# An antibody Fv against copper-exporting P-type ATPase A

A lysine stands out from a helix of the target, with hydrophobic antibody side chains against it and an aspartate pairing with its charge. The target is copper-exporting P-type ATPase A from Candidatus Ornithobacterium hominis, possibly just one domain of it. Every structure and effect here is predicted; nothing comes from a binding experiment.

Target sequence: MTTKIYKINGMQCTGCADSIVENIKKIENVADANVDFDSKSMSITGSPDEEVIQKVVEGLGYSLQN

Starting Fv: VH: QVQLLQGGAGLLKPSETLSLTCAVYGGSVSDIILSWIRQPPGKGLEWIGEIKLARHTNYNPSLESRISISVDTSKNQVFLRVRFVTAADTAVYFCSGRVFDYEEYTLIYIWGQGTMVTVSS VL: DIVMTQSPLSLPVTPGEPASISCRSSQSLVSSSGRSNLVWYLQKPGQAPHLLIYLTSDRASGVPGRFSGSGSGTDFTLKISRVEVEDVGVYYCMQRSPNSLTFGQGTKLEIK

A model of the two together, with the target as the first chain:
Amino acid sequence: MTTKIYKINGMQCTGCADSIVENIKKIENVADANVDFDSKSMSITGSPDEEVIQKVVEGLGYSLQN
Amino acid sequence: QVQLLQGGAGLLKPSETLSLTCAVYGGSVSDIILSWIRQPPGKGLEWIGEIKLARHTNYNPSLESRISISVDTSKNQVFLRVRFVTAADTAVYFCSGRVFDYEEYTLIYIWGQGTMVTVSS
Amino acid sequence: DIVMTQSPLSLPVTPGEPASISCRSSQSLVSSSGRSNLVWYLQKPGQAPHLLIYLTSDRASGVPGRFSGSGSGTDFTLKISRVEVEDVGVYYCMQRSPNSLTFGQGTKLEIK
Repeated sequence: MTTKIYKINGMQCTGCADSIVENIKKIENVADANVDFDSKSMSITGSPDEEVIQKVVEGLGYSLQN
Repeated sequence: QVQLLQGGAGLLKPSETLSLTCAVYGGSVSDIILSWIRQPPGKGLEWIGEIKLARHTNYNPSLESRISISVDTSKNQVFLRVRFVTAADTAVYFCSGRVFDYEEYTLIYIWGQGTMVTVSS
Repeated sequence: DIVMTQSPLSLPVTPGEPASISCRSSQSLVSSSGRSNLVWYLQKPGQAPHLLIYLTSDRASGVPGRFSGSGSGTDFTLKISRVEVEDVGVYYCMQRSPNSLTFGQGTKLEIK
């Protein structure tokens, strides 16, 4: 099982980090997820579809960077 | 199945405060980005501002000094206030939402029905 | 601030013929997937805008296959392969950045 790191643009509050984690964990094949507000990064453990990750993040008002 | 229903009075005099409501059905204000957008008669669409996930607001810089967007999560409603209105604020005002659909794995973009606001002279 | 510029602003068409609408942004629209968060709406008379395309090229549910979106960077295009009478209205592109939304001026599509 692999963990990937994503950079999130547009996150401007700590409560936003909790909402992102909650929603990412709803994605099929996500075993775990964490967001660090200070570094603006997210870790996802599992094998989710990358397109779904982008759509969820965009739906919450944020964007991903490689 | 998320739906937006708009409310608020549409006739104002100059210098009054515009107050509009957007009620969310079939979802939570805490899970969406909700934008206010207006359209003067015969003109294009102008973004006013947004509230993300019931927490963070962003405003159009040209309107920022006069607007506020707030939320009541217990009522699942978002509010727009525009202070010191003039004839230039006459427009149809829309609320618009964006949310992820976990059943279909798609983004859903939804719009309220619009509220005509007229500022008399 | 990101300015979105549409062309043409008026687009008379004959039913059955193709149509193409251009949208240009003043800044490159960045996306991690290579697809920009660029949206196309249709506003029919007396209605709120309806979503046609999101993420540059994804059709919204229920949108006919004759609509397609493409582009990257600063240049984006909406194509209608065969215009039908129900396609009349004003088409808007919209960019969505994390902190702002910007609409193009609109393109009025009408039957000539």

Numbering runs sequentially along each chain, making that lysine target Lys55. The heavy-chain CDR3 covers its helix and reaches toward target Asn23, while the light-chain CDR1 meets target Glu51, Gln54 and Glu58. The heavy-chain CDR2 lies near target Gln12 and Tyr62. Each variant is compared with its parent, the best design so far.

## The central helix and its polar surroundings

Heavy-chain Phe100→Pro replaces a ring resting on target Lys55 and Val56. The variant is a poorer predicted binder and cannot be placed reliably on the target. Proline may both remove useful packing and distort the loop.

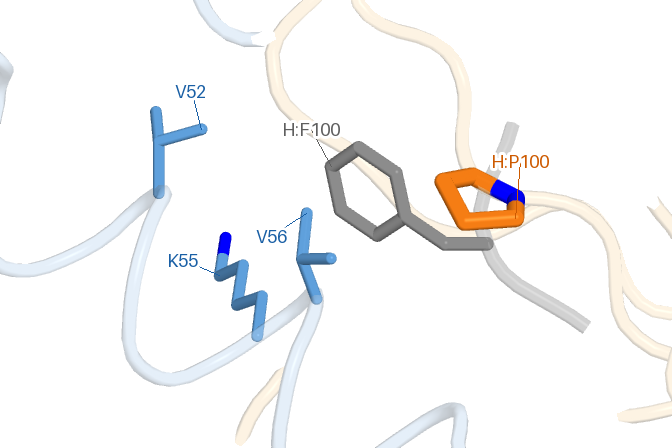
Heavy-chain Phe100→Pro, with the old side chain gray, the new one orange, and target Val52, Lys55 and Val56 blue. Each close-up shows one of several predicted models, with close polar atoms joined by dashes; the discussion ignores those that don't recur across predictions.

Heavy-chain His56→Gln + light-chain Ser33→Asn + light-chain Asn99→Ser alters hydrogen-bonding residues: the histidine and asparagine bond to target Gln12, the serine to target Gln54. Predicted binding is reduced. No trustworthy pose emerges, so contacts cannot tell us why.

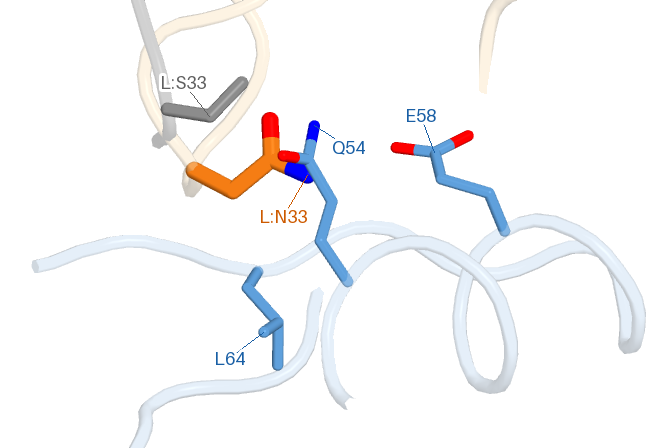
Light-chain Ser33→Asn, laid onto the parent's pose, near target Gln54, Glu58 and Leu64.

Light-chain Gly34→Arg puts a side chain at a CDR1 position with no steady target contact. The modelled interaction gets much stronger, and this variant becomes the parent. The arginine forms a salt bridge with target Glu50 and lies against Gln54 and Leu64. Its length and charge probably let it use surface that glycine cannot reach.

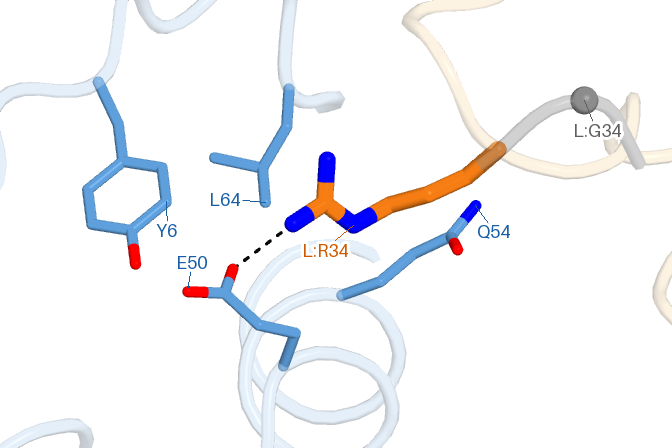
Light-chain Gly34→Arg with target Tyr6, Glu50, Gln54 and Leu64.

## The helix end and the Gln12 loop of the target

In heavy-chain Leu53→His + Arg98→Met, the leucine starts against target Leu60 and Tyr62, and the arginine bonds to the backbone of target Glu58. Predicted binding is essentially unchanged, so the parent stays. The histidine keeps the packing and bonds to the Leu60 backbone, while the methionine rests on target Gly59. Neighboring residues lose contacts with target Tyr62 and Ser19, so gains and losses may cancel.

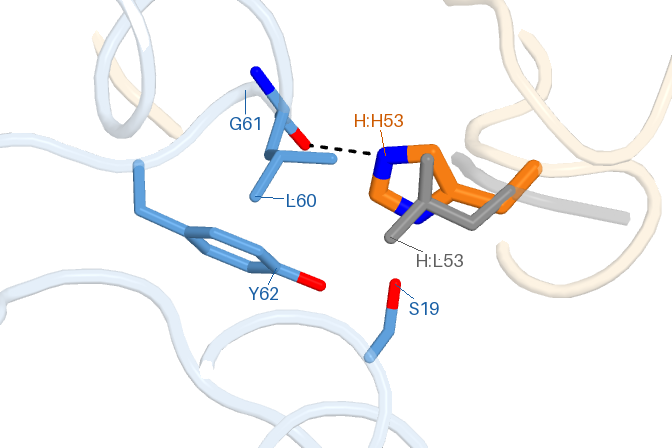
Heavy-chain Leu53→His among target Ser19, Leu60, Gly61 and Tyr62.

Heavy-chain His56→Gln + Arg98→Met + Val99→Trp replaces the histidine bonded to target Gln12, the same arginine, and a valine grazing target Gly59. It comes out far ahead in the prediction, and all three changes are kept. The glutamine lies against Gln12, the other two make only glancing contact, and light-chain Arg34 gains a hydrogen bond to target Asn66. These modest contacts do not explain so large a gain.

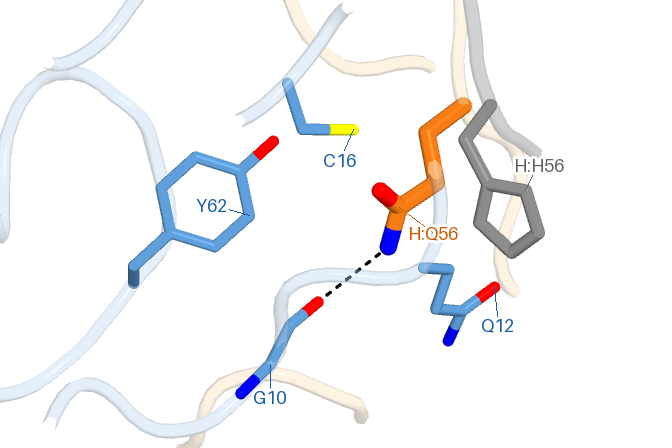
Heavy-chain His56→Gln beside target Gly10, Gln12, Cys16 and Tyr62.

## The heavy-chain CDR3 and neighboring loops

Next comes heavy-chain Lys52→Tyr + heavy-chain Tyr102→Gln + light-chain Leu55→Asn. The lysine bonds to the backbone of target Gly61, and the leucine leans on target Lys55. The tyrosine bonds to target Asn23 and covers Lys26 and Val56. The calculation strongly disfavors this variant and finds no dependable pose. Lost hydrophobic packing is a plausible cause, but no single change can be blamed.

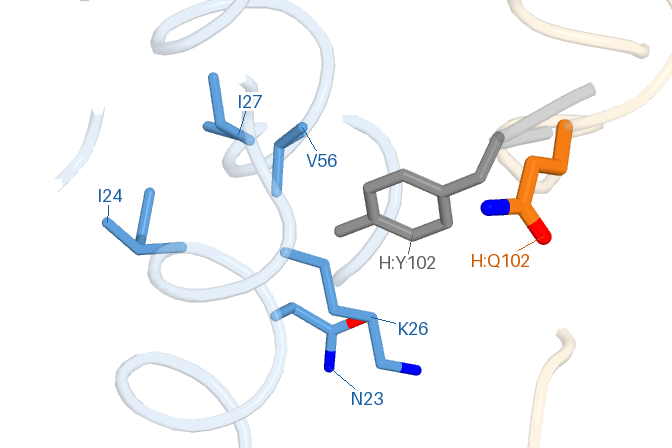
Heavy-chain Tyr102→Gln, laid onto the parent's pose, with target Asn23, Ile24, Lys26, Ile27 and Val56.

Heavy-chain Tyr105→Asp + Leu107→Ala changes a tyrosine touching target Val52 and bonded to the Glu28 backbone, and a leucine lying on target Lys55 and Glu58. The result is a much poorer predicted binder. The aspartate still meets Val52, but the alanine makes no lasting contact, and light-chain Arg34 loses its links to target Glu50 and Asn66. Uncovering the helix and adding negative charge near its glutamates could both contribute.

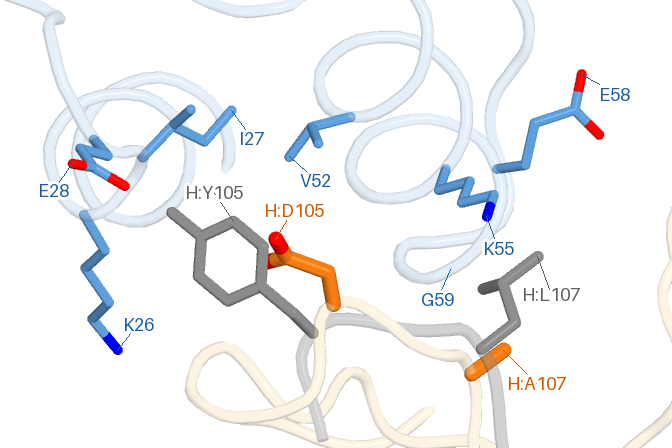
Heavy-chain Tyr105→Asp + Leu107→Ala near target Glu28, Val52, Lys55 and Glu58.

Heavy-chain Gln56→Ala + heavy-chain Tyr102→Met + light-chain Ser33→Thr involves the glutamine on target Gln12, the tyrosine bonded to target Asn23, and a serine now brushing target Asn66. The modelled interaction gets weaker. Although the threonine settles against Asn66, the alanine hardly reaches Gln12 and the methionine holds only target Lys26. The heavy-chain losses probably outweigh that gain.

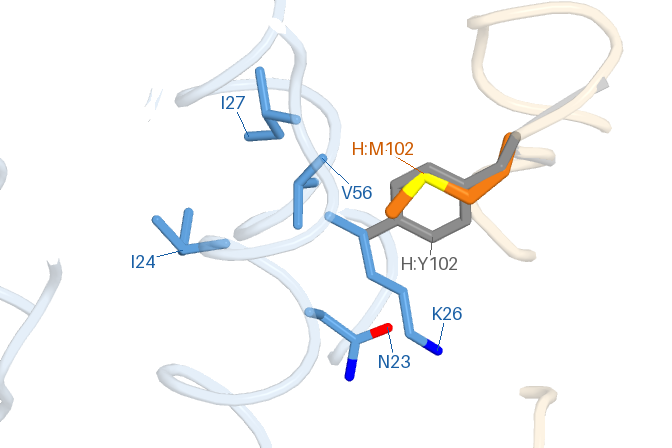
Heavy-chain Tyr102→Met facing target Asn23, Ile24, Lys26, Ile27 and Val56.

Heavy-chain Tyr102→Met + light-chain Pro98→Met + light-chain Asn99→Tyr replaces that tyrosine again, along with a proline lying on target Asn9, Gly10, Tyr62 and Ser63 and the asparagine bonded to Gln12. This variant falls behind in the prediction. Heavy-chain Met102 again retains only target Lys26, light-chain Met98 gives up Tyr62 and Ser63, and the new tyrosine merely skims Gln12. Any of these losses could matter.

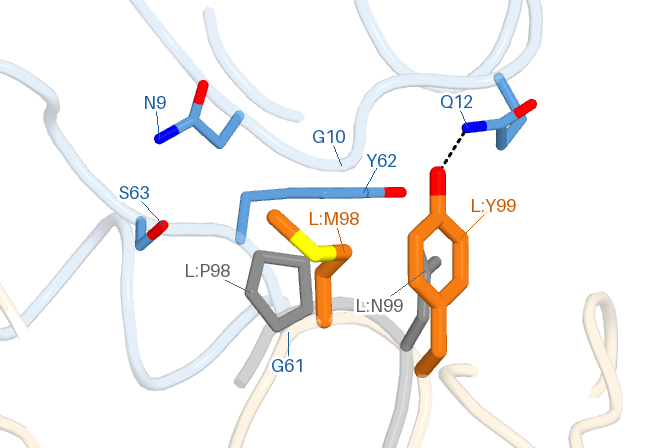
Light-chain Pro98→Met + Asn99→Tyr with target Asn9, Gly10, Gln12, Tyr62 and Ser63.

In heavy-chain Tyr102→Val + heavy-chain Tyr105→Val + light-chain Ser33→Ala, the outgoing rings span target Asn23, Lys26, Glu28, Val52 and Val56, while the serine grazes Asn66. Predicted binding is greatly reduced. Heavy-chain Val102 has no steady contact, and Val105 keeps target Val52 but lacks the bond to Glu28. The alanine behaves like the serine, so I suspect the valines are too short.

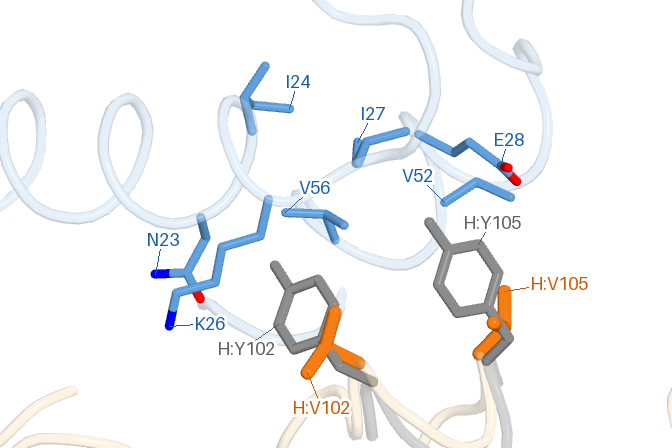
Heavy-chain Tyr102→Val + Tyr105→Val opposite target Asn23, Lys26, Glu28, Val52 and Val56.

Heavy-chain Leu53→His + Tyr102→Phe swaps the leucine on target Leu60 and removes the hydroxyl from the ring bonded to target Asn23. This is a better predicted binder and becomes the parent. The phenylalanine fits against target Asn23, Lys26, Ile27 and Val56, while the histidine bonds to the Leu60 backbone and touches Tyr62. The ring appears more important than its hydroxyl, though the gain could come from either change.

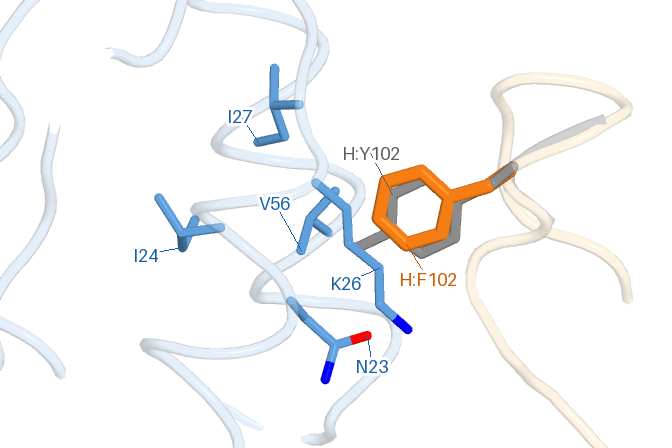
Heavy-chain Tyr102→Phe with target Asn23, Ile24, Lys26, Ile27 and Val56.

Heavy-chain Trp99→Gln exchanges a large ring that only brushes target Gly59. The change is disfavored by the calculation. Glutamine brushes Gly59 too, but heavy-chain Phe102 loses target Ile27, suggesting that tryptophan helps indirectly by supporting the loop.

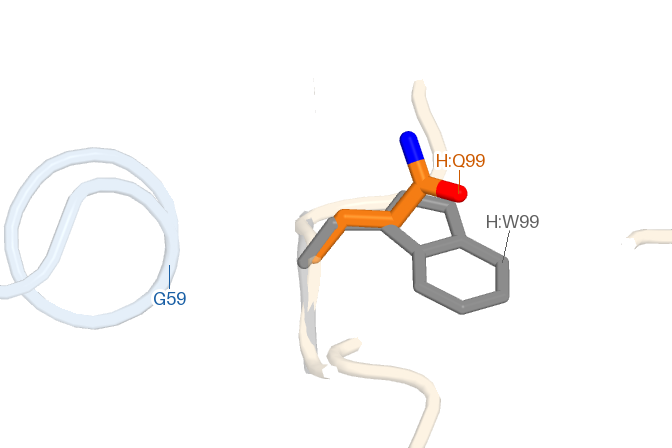
Heavy-chain Trp99→Gln near target Gly59.

Heavy-chain Tyr105→Leu replaces the residue resting on target Val52 and bonded to the Glu28 backbone. Predicted binding is about the same, and the tyrosine stays. Leucine touches target Val52 and Lys55 only lightly. A new bond from heavy-chain Gln56 to the target Gln12 backbone may compensate, or the tyrosine's contacts may be worth little.

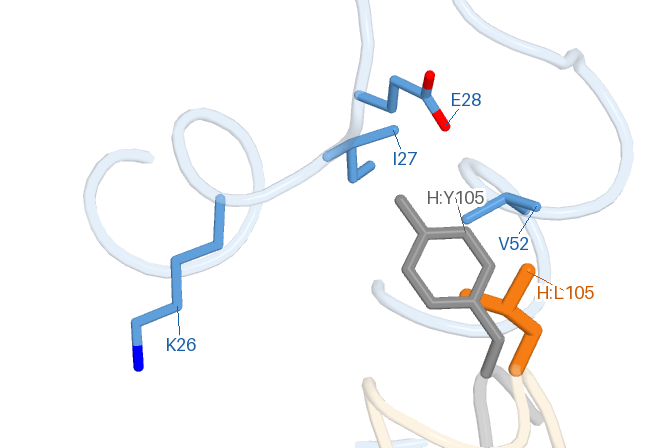
Heavy-chain Tyr105→Leu beside target Lys26, Ile27, Glu28 and Val52.

## From the central helix to the target's cysteines

Of the residues replaced in heavy-chain Ile33→Val + light-chain Ser33→Lys + light-chain Leu101→Val, only the isoleucine steadily touches the target, at Leu60 and Gly61. Predicted binding is improved, and all three changes carry forward. Heavy-chain Val33 keeps Leu60, and neither new light-chain residue makes steady contact. Heavy-chain His53 gains packing against target Cys16 and Ser19, and heavy-chain Lys52 against Tyr62, although their loop loses hydrogen bonds to the target backbone. A small resettling may be responsible, but the cause is unclear.

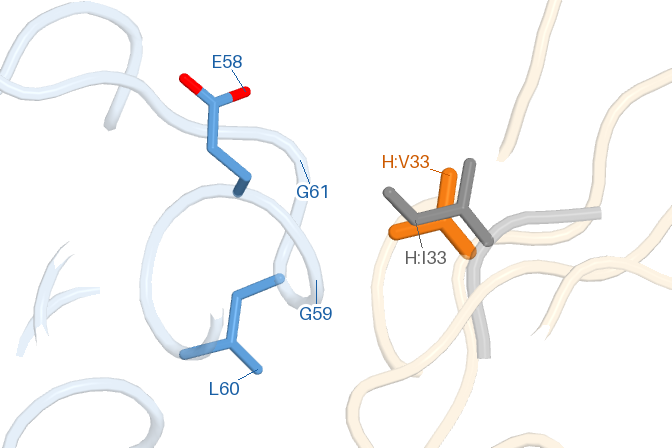
Heavy-chain Ile33→Val with target Glu58, Gly59, Leu60 and Gly61.

Heavy-chain Met98→Phe + light-chain Asp58→Asn changes the methionine on target Gly59 and the aspartate paired with target Lys55. The prediction puts it roughly level with the parent, which is retained. The phenylalanine reaches target Gly61 as well as Gly59, while the asparagine scarcely meets Lys55. Broader packing may offset the lost salt bridge.

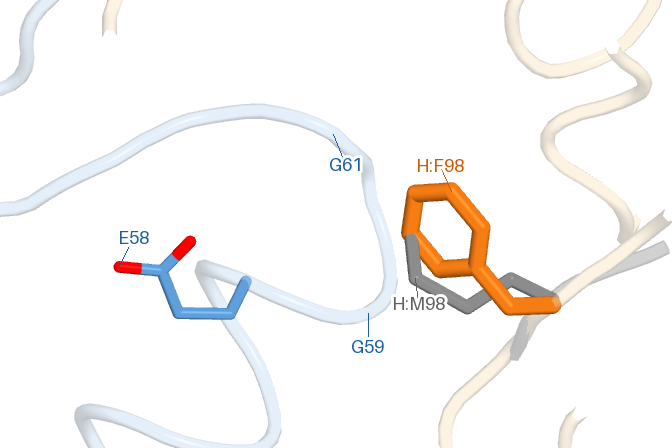
Heavy-chain Met98→Phe near target Glu58, Gly59 and Gly61.

Heavy-chain Arg55→Asp + Asn58→Ser + Phe102→Leu replaces an arginine on target Gly15, an asparagine grazing target Gln12, and the ring between target Asn23 and Val56. The modelled interaction weakens. The aspartate touches target Cys13, the serine has no steady contact, and the leucine keeps target Lys26, Ile27 and Val56 but loses Asn23. That fits a preference for a ring, though the charge reversal could also contribute.

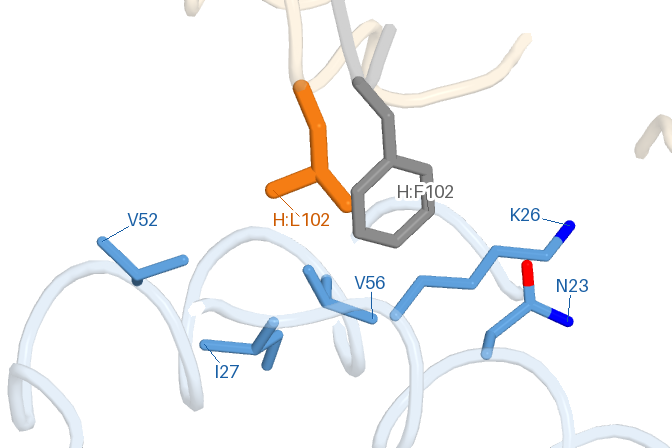
Heavy-chain Phe102→Leu with target Asn23, Lys26, Ile27, Val52 and Val56.

## The whole interface

The best design carries heavy-chain Ile33→Val + Leu53→His + His56→Gln + Arg98→Met + Val99→Trp + Tyr102→Phe and light-chain Ser33→Lys + Gly34→Arg + Leu101→Val. It is a far better predicted binder than the starting Fv, with a confidently modelled interface.

Final Fv: VH: QVQLLQGGAGLLKPSETLSLTCAVYGGSVSDIVLSWIRQPPGKGLEWIGEIKHARQTNYNPSLESRISISVDTSKNQVFLRVRFVTAADTAVYFCSGMWFDFEEYTLIYIWGQGTMVTVSS VL: DIVMTQSPLSLPVTPGEPASISCRSSQSLVSSKRRSNLVWYLQKPGQAPHLLIYLTSDRASGVPGRFSGSGSGTDFTLKISRVEVEDVGVYYCMQRSPNSVTFGQGTKLEIK

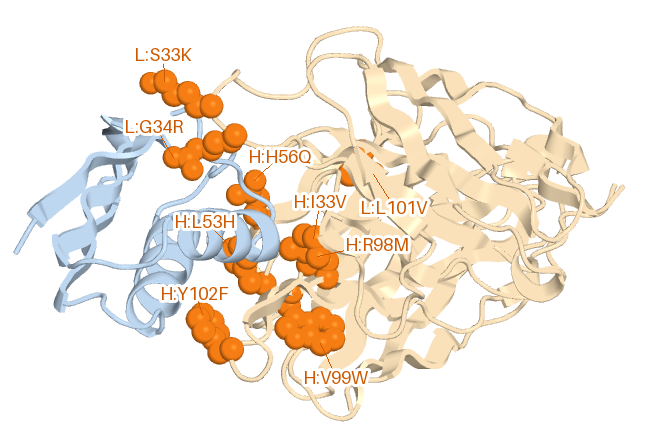
The final complex, with the target pale blue, the binder pale orange, and side chains that differ from the start as orange spheres.

The predictions favor hydrophobic cover over the target's helices, with heavy-chain Phe100 and Leu107 around target Lys55 and an aromatic ring at heavy-chain 102 against target Asn23, Lys26 and Val56. They also prefer tryptophan to glutamine at heavy-chain 99, despite its slight contact. Heavy-chain 105 accepts tyrosine or leucine.

Along the acidic edge, the calculation favors a long, positive side chain at light-chain 34, the clearest single gain, although its salt bridge is absent from the final model and its packing on target Gln54 and Leu64 is what persists. Light-chain Arg35 and Asp58 pair with target Glu51 and Lys55, respectively. Near target Gln12, Cys16 and Tyr62, the favored design uses residues that both pack and hydrogen-bond, heavy-chain His53 and Gln56, though neither is tested alone.

The predictions argue against proline at heavy-chain 100. Less certainly, because these changes come in combinations, they disfavor losing the ring at heavy-chain 102, small residues at heavy-chain 105 and 107, and replacing light-chain Pro98 or Asn99.